Mutating a minibinder against a biotin ligase

The target is biotin--[acetyl-CoA-carboxylase] ligase from a Clostridiales bacterium.

Target sequence: MLSKEIKTKILGQTCIEFSEINSTQKYIHTQINENNIKNGTVVIADVQTDAIGTHGRKWYTNKDNIAFSLYMEINKNVKKLEGLTYKIAEILVQIFQEKYNIKLEIKKPNDLIYKGKKVGGILTETKLHNEEVKYLVIGIGINITKQKFQEEIKDIATSIEDEFNVQIDRTFIITEFCNRFEEEILKIK

Starting binder sequence: MQFDLYYFDLHYGSDDADEIPLYLEDDDGKVRKIKVKGSEITADLLEDILKNPEDYDWEDYDGRIR

Here is the predicted structure of the unmutated complex.
């Protein structure tokens, strides 16, 4: 779900929403393989049954957490995209700071942290052809709602609502990310 | 010869020692796979792989890339 007042030209102009799917990341790759995806497609899920994370960890999601992936066509030399995952994390940190006065930290390159515990993660996937990045498939997961983490991970993971007395507007976060990220991509020569 | 390089986890300069698979697809659709440590992945490495693929110890790969 994206705001109809989204300011992008491309990113998020096609938005696909699932109440439940295996993985938003996997969905996009399937559509790429079938030549059935539009530039700027954003895929949002309430529940992912087989979410993909780094290091073989699975993401548990529920209805009010943030879980989305995006597909964006880009034709830039790979050197121009160095640091992109960290930039994505910075955009998310800025949004939480500006909208909610919530100060998150980044554990490089792809973890959003609060007081040493993981709040969210970023997965950036790409295809290169002759040193040019052809497209990006970016997955973003953020633990928003209060939840009981298993004993094994309760000391390494947390959520925004477990740490702050705040109600998060999920649509605002995703929409504003799309606005800022497209602006950043357009600045790359 | 042109190649498509599939790289999953674009986070250059990671301190992470975990291995990340890279997939190289040629014009005939044949795929080769190599694993590299995330901490070793830079734009220079990816360019070197694309320019000098024979310098790397690839495995043939018959599975799905994603």
């Amino acid at each position: 779900m994206l705001s109809k007042e989204i300011k992008t030209k491309i990113l998020g102009q096609t938005c696909i929403e699932f109440s439940e799917i295996n993985s938003t990341q996997k969905y996009i790759h399937t559509q790429i393989n079938e030549n059935n995806i539009k530039n700027g497609t954003v895929v949002i899920a309430d529940v992912q049954t087989d979410a993909i994370g780094t290091h073989g960890r699975k993401w548990y999601t529920n209805k009010d957490n943030i879980a989305f992936s995006l597909y964006m066509e880009i034709n830039k030399n790979v050197k121009k995209l160095e640091g992109l995952t960290y930039k994505i994390a910075e955009i998310l940190v800025q949004i939480f700071q500006e909208k909610y006065n919530i100060k998150l930290e980044i554990k490089k390159p792809n973890d959003l942290i609060y007081k040493g515990k993981k709040v969210g993660g970023i997965l950036t996937e790409t295809k290169l052809h002759n040193e040019e990045v052809k497209y990006l498939v970016i997955g973003i997961g953020i633990n928003i709602t209060k939840q009981k983490f298993q004993e094994e991970i309760k000391d390494i993971a947390t959520s925004i609502e477990d740490e702050f007395n705040v109600q998060i507007d999920r649509t605002f976060i995703i929409t504003e990310f799309c606005n800022r990220f497209e602006e950043e991509i357009l600045k790359i020569k | 010869m042109q190649f498509d390089l599939y790289y999953f986890d674009l986070h250059y300069g990671s301190d992470d020692a975990d291995e990340i698979p890279l997939y190289l697809e040629d014009d005939d659709g044949k795929v080769r796979k190599i694993k590299v440590k995330g901490s070793e992945i830079t734009a220079d490495l990816l360019e070197d792989i694309l320019k000098n693929p024979e310098d790397y110890d690839w495995e043939d790969y018959d599975g799905r890339i994603r």

Every structure and effect described here is computationally predicted, not measured.

Q: What happens when Asp44, in the binder's helix, is mutated to Tyr?

A: The mutation is predicted to be neutral. The binder cannot be placed reliably on the target with either the small acid or the aromatic ring, so there are no contacts to compare. The starting design remains the running best.

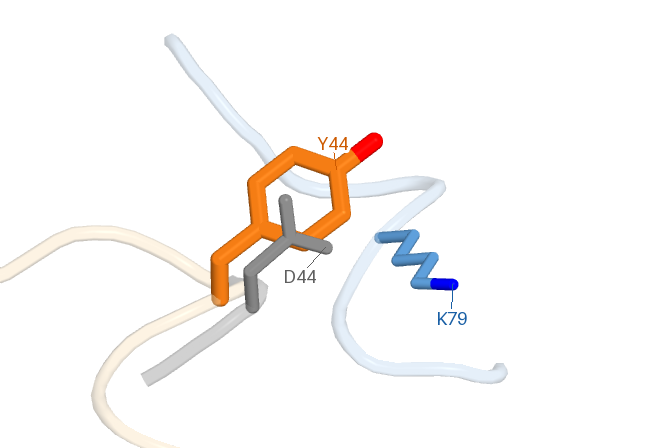
Asp44 to Tyr near target Lys79, with the old side chain in gray, the new one in orange and the target in blue. Dashes in these pictures mark polar contacts in a single prediction; the text goes by what most predictions agree on, which may be fewer bonds.

Q: What about Tyr7 to Val, in the binder's first strand?

A: This is predicted to be strongly beneficial, and the mutant becomes the running best. The binder now has a well-defined placement, with Val7 resting against target Thr126 and their backbones hydrogen bonded. Valine favors strands, and its compact side chain may allow a pairing that tyrosine obstructs.

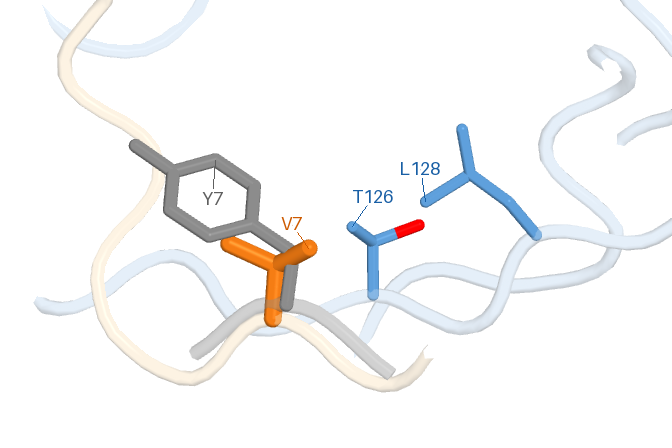
Tyr7 to Val, with target Thr126 and Leu128.

Q: How does the binder fare with Asp9 to Ser in a loop and Leu50 to Arg in the helix?

A: The pair is predicted to destabilize the complex greatly. In the running best, Asp9 touches target Thr54 and hydrogen bonds to His55, while binder Leu50 lies against target Leu128 and Glu131. The mutant has no reliable placement. Shortening the acid or putting a charge beside a leucine could each be responsible.

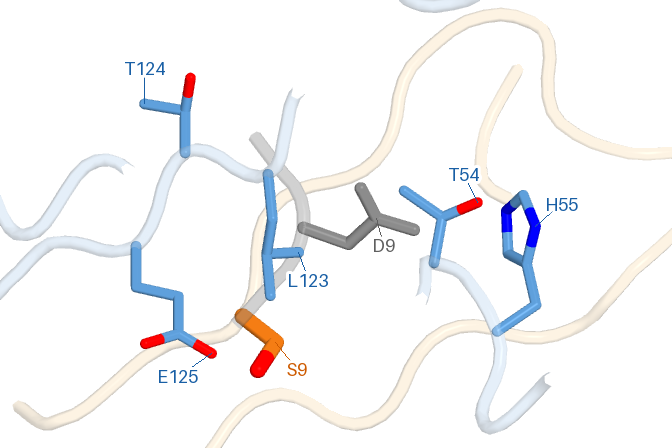
Asp9 to Ser, overlaid on the earlier pose, with target Thr54, His55 and Leu123 to Glu125.

Q: Does Lys51 to His, in the binder's helix, make a difference?

A: The predicted effect is neutral, and Lys51 stays. Its salt bridge to target Glu131 becomes a hydrogen bond, with the side chains still touching, so a full positive charge seems unnecessary here.

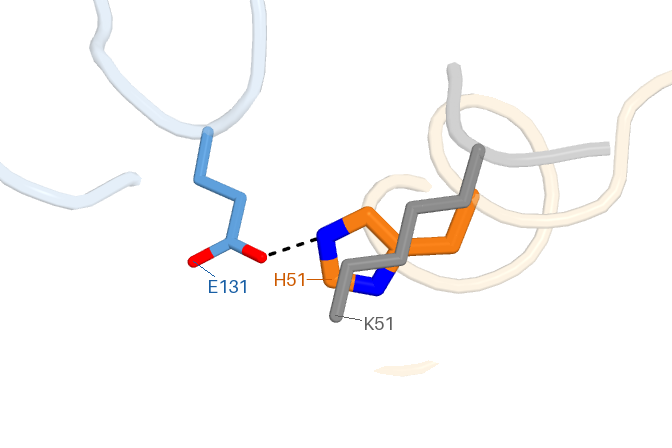
Lys51 to His beside target Glu131.

Q: What if the binder's loop mutation Leu10 to Lys accompanies Leu50 to Arg?

A: This mutant is predicted to be strongly deleterious. It cannot be placed with confidence, whereas in the running best Leu10 sits against target Thr124 and its backbone bonds to Thr124 and Thr85. Both mutations put a charge where a leucine meets the target. Arg50 is suspect because it appears in two poor mutants, but it is never tested alone.

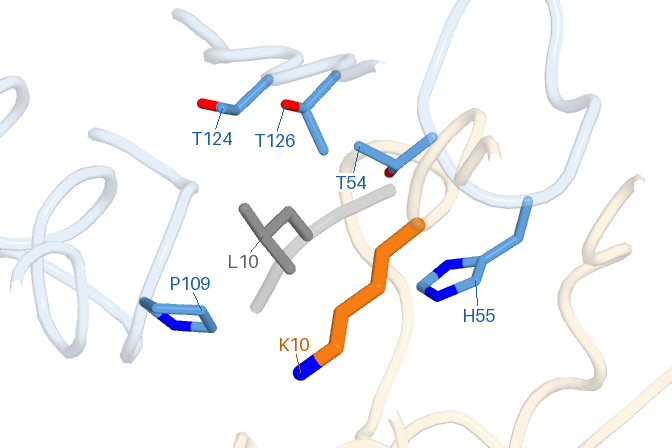
Leu10 to Lys, overlaid on the earlier pose, with target Pro109, Thr124 and Thr126.

Q: What follows from two binder loop mutations, His11 to Tyr and Asp18 to Leu?

A: Together they are predicted to be deleterious. Tyr11 trades histidine's contact with target Pro109 for Thr54 and Asn110, hydrogen bonding to the latter. Leu18 still touches target His55 but cannot keep the salt bridge to Arg57, and binder Val7 loses its packing against target Thr126. These losses may outweigh the gains, though neither mutation can be singled out.

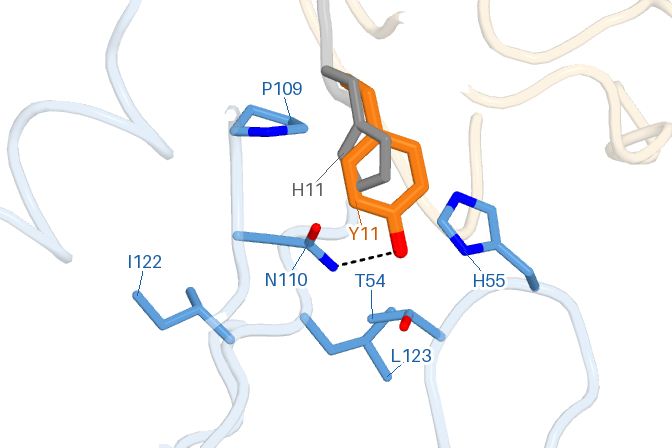
His11 to Tyr, with target Thr54, Pro109 and Asn110.

Q: How does the binder's helix take Leu46 to Tyr?

A: The mutation is predicted to destabilize the complex severely. Leu46 nestles against target Leu128, while tyrosine only grazes that residue and Val78. The larger, more polar ring probably fits this aliphatic patch poorly.

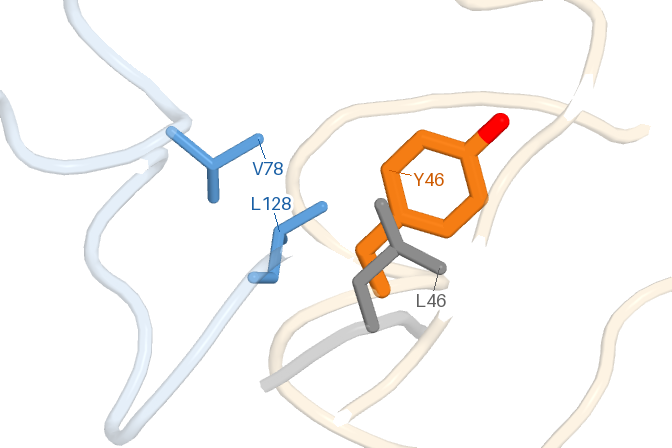
Leu46 to Tyr, with target Val78 and Leu128.

Q: And Tyr12 to Ser, in the binder's loop?

A: It is predicted to be neutral and is not kept. Tyrosine hydrogen bonds to the backbone of target Val78 and lies against Leu81 and Glu82, whereas serine merely brushes Pro109. Binder Phe3 and His11 also lose their links to target His129 and Pro109, respectively. These contacts apparently contribute little on balance.

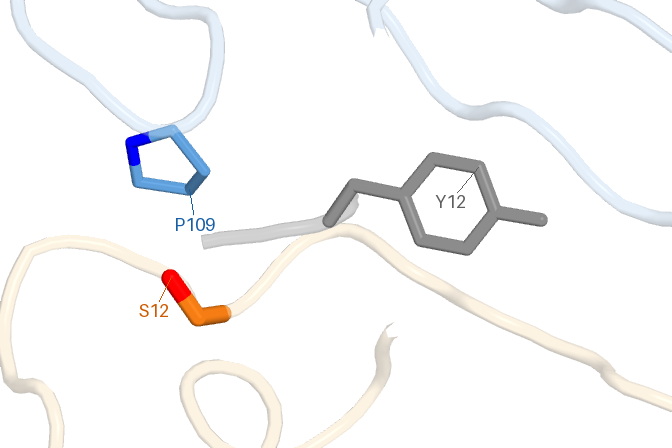
Tyr12 to Ser near target Pro109, with the old binder overlaid on the new pose.

Q: What does Leu50 to Ile do in the binder's helix?

A: The prediction is neutral, so Leu50 stays. Isoleucine keeps the contact with target Leu128 and exchanges Glu131 for Asn130. Binder Gln2 and the Phe3 backbone also engage Asn130, and binder Asp18 hydrogen bonds to target His55. Meanwhile Phe3 leaves target His129 and binder Leu46 leaves Leu128. A similar hydrophobic side chain seems to serve equally well.

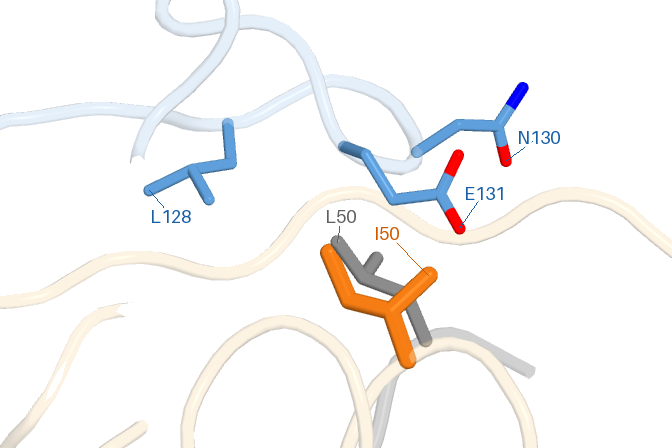
Leu50 to Ile, with target Leu128, Asn130 and Glu131.

Q: What comes of Phe3 to Val, near the binder's N terminus, with Asp44 to Asn in the helix?

A: This pair is predicted to be neutral and is set aside. Binder residue 3 bonds to target His129 through its backbone, which valine can also do. Asn44 replaces the salt bridge to target Lys79 with a hydrogen bond, and binder Leu5 gains packing against target Leu128.

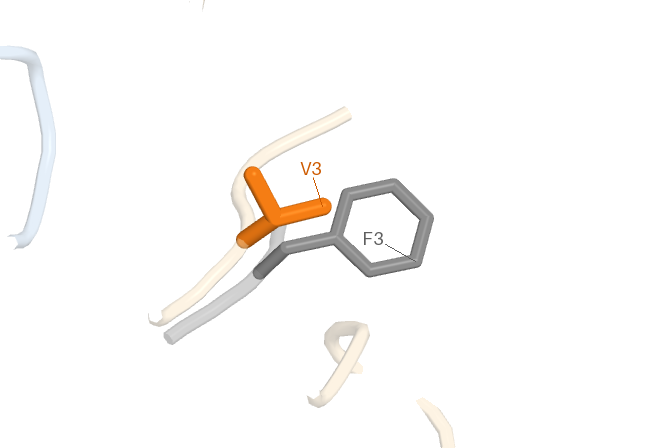
Phe3 to Val, with no target residue close enough to draw.

Q: How about Leu5 to Lys, in the binder's first strand?

A: A strongly deleterious effect is predicted. Leu5 pairs backbone to backbone with target Leu128, and the mutant has no dependable placement. Lysine could make the same backbone bond, so the likely trouble is its charge near a hydrophobic patch or its effect on the binder's fold.

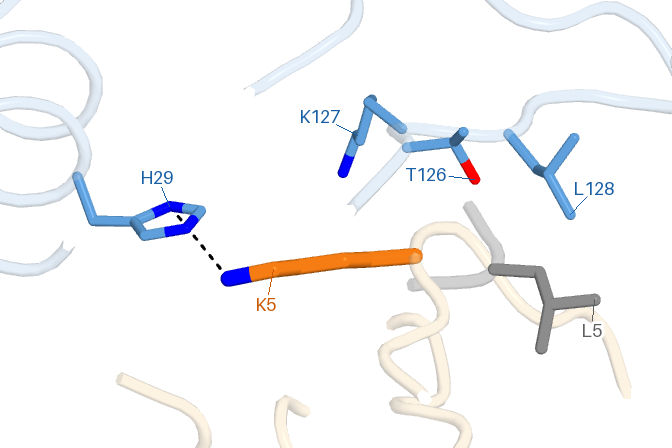
Leu5 to Lys, with target His29, Thr126, Lys127 and Leu128.

Q: What if the binder's loop carries Leu10 to Phe and Tyr12 to Ala?

A: The combination is predicted to be neutral, leaving the running best unchanged. Phe10 preserves leucine's contacts and also reaches target Val78, Leu81 and Thr126. Ala12 makes no lasting contact, and binder Phe3 loses its bond to target His129. The new ring may fill some of the space that tyrosine vacates.

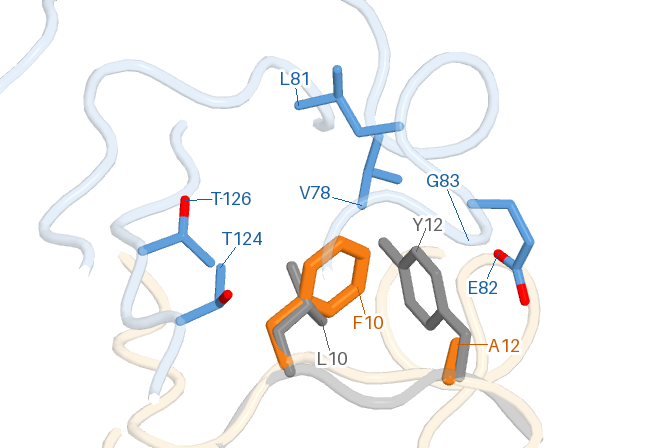
Leu10 to Phe and Tyr12 to Ala, with target Val78, Leu81, Glu82, Thr124 and Thr126.

Q: What is the effect of Phe3 to Tyr with Tyr12 to Leu, both in binder loops?

A: They are predicted to stabilize the complex, and this mutant becomes the running best. Tyr3 retains the backbone bond to target His129. Leu12 touches target Glu82 but gives up Val78 and Leu81, while binder Ser14 now meets target Pro109. The loop may settle more comfortably, but the contacts do not clearly explain the gain or assign it to either mutation.

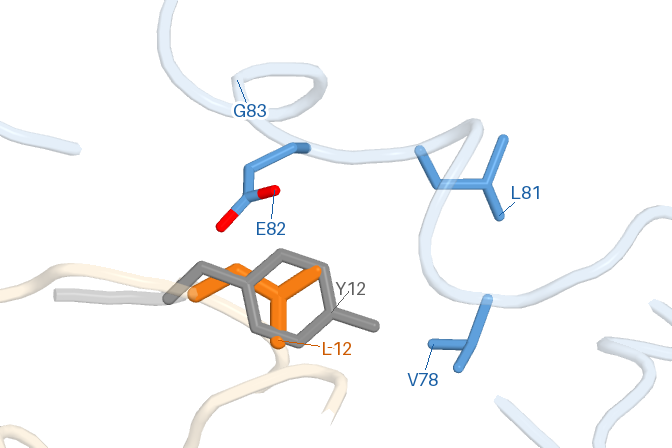
Tyr12 to Leu, with target Val78, Leu81, Glu82 and Gly83.

Q: How do Leu10 to Ile and Ser14 to Lys affect the binder's loop?

A: They are predicted to be strongly deleterious. The contacts do not show why: Ile10 keeps those with target Thr85, Thr124 and Thr126, and Lys14 still touches target Pro109. Branching next to the backbone or the added charge might strain the loop.

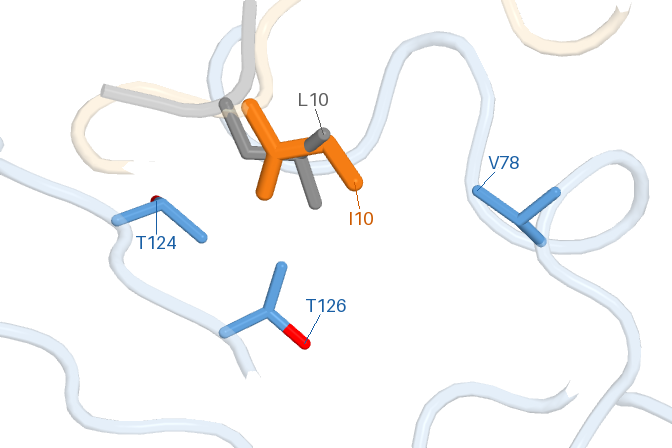
Leu10 to Ile, with target Val78, Thr124 and Thr126.

Q: What happens with Phe8 to Glu, just after the binder's first strand, and Glu47 to Ile in its helix?

A: The pair is predicted to be beneficial and joins the running best. Phe8 lies against target His29 and Glu125, whereas Glu8 only skims Leu123, Thr124 and Glu125. Ile47 gives up a hydrogen bond to target Asn77 and a salt bridge to Lys79, but stays against Val78, Lys79 and Glu131. Binder Leu12 also gains contact with target Leu81. Isoleucine may suit Val78 and avoid repelling Glu131, though the two mutations are not separated.

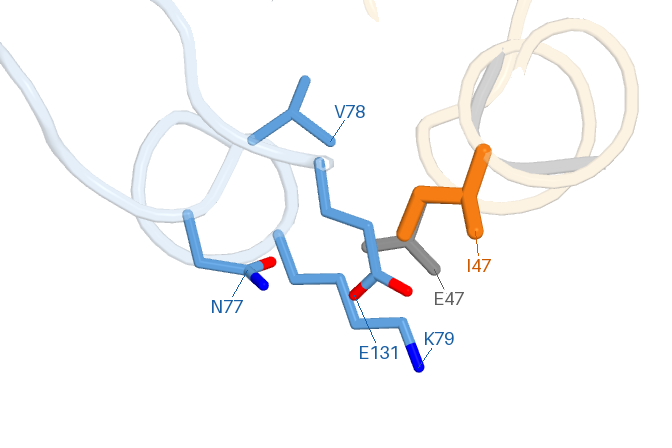
Glu47 to Ile, with target Asn77, Val78, Lys79 and Glu131.

The best design overall combines Tyr7 to Val, Phe3 to Tyr, Tyr12 to Leu, Phe8 to Glu and Glu47 to Ile. Together they are predicted to stabilize the complex greatly relative to the start.

Final binder sequence: MQYDLYVEDLHLGSDDADEIPLYLEDDDGKVRKIKVKGSEITADLLIDILKNPEDYDWEDYDGRIR

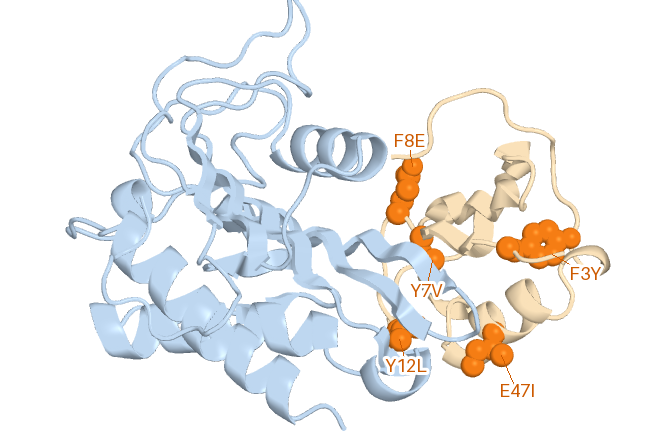
The final complex, with the target in pale blue, the binder in pale orange and side chains that differ from the start as orange spheres.

The predictions favor a binder whose residues 5, 7 and 10 pair their backbones with target Leu128, Thr126 and Thr124. They prefer leucine at 5, compact valine at 7 and leucine at 10, where phenylalanine is tolerated alongside Ala12. On the binder's helix, they favor aliphatic side chains at 46, 47 and 50 over target Val78 and Leu128. Binder positions 44 and 51 accept either charged or neutral polar partners for target Lys79 and Glu131, and positions 3 and 12 allow varied side chains.

The predictions argue against lysine at binder position 5 and tyrosine at 7 or 46. They also disfavor Arg50 with Ser9 or Lys10, Tyr11 with Leu18, and Ile10 with Lys14, although that evidence applies only to the pairs.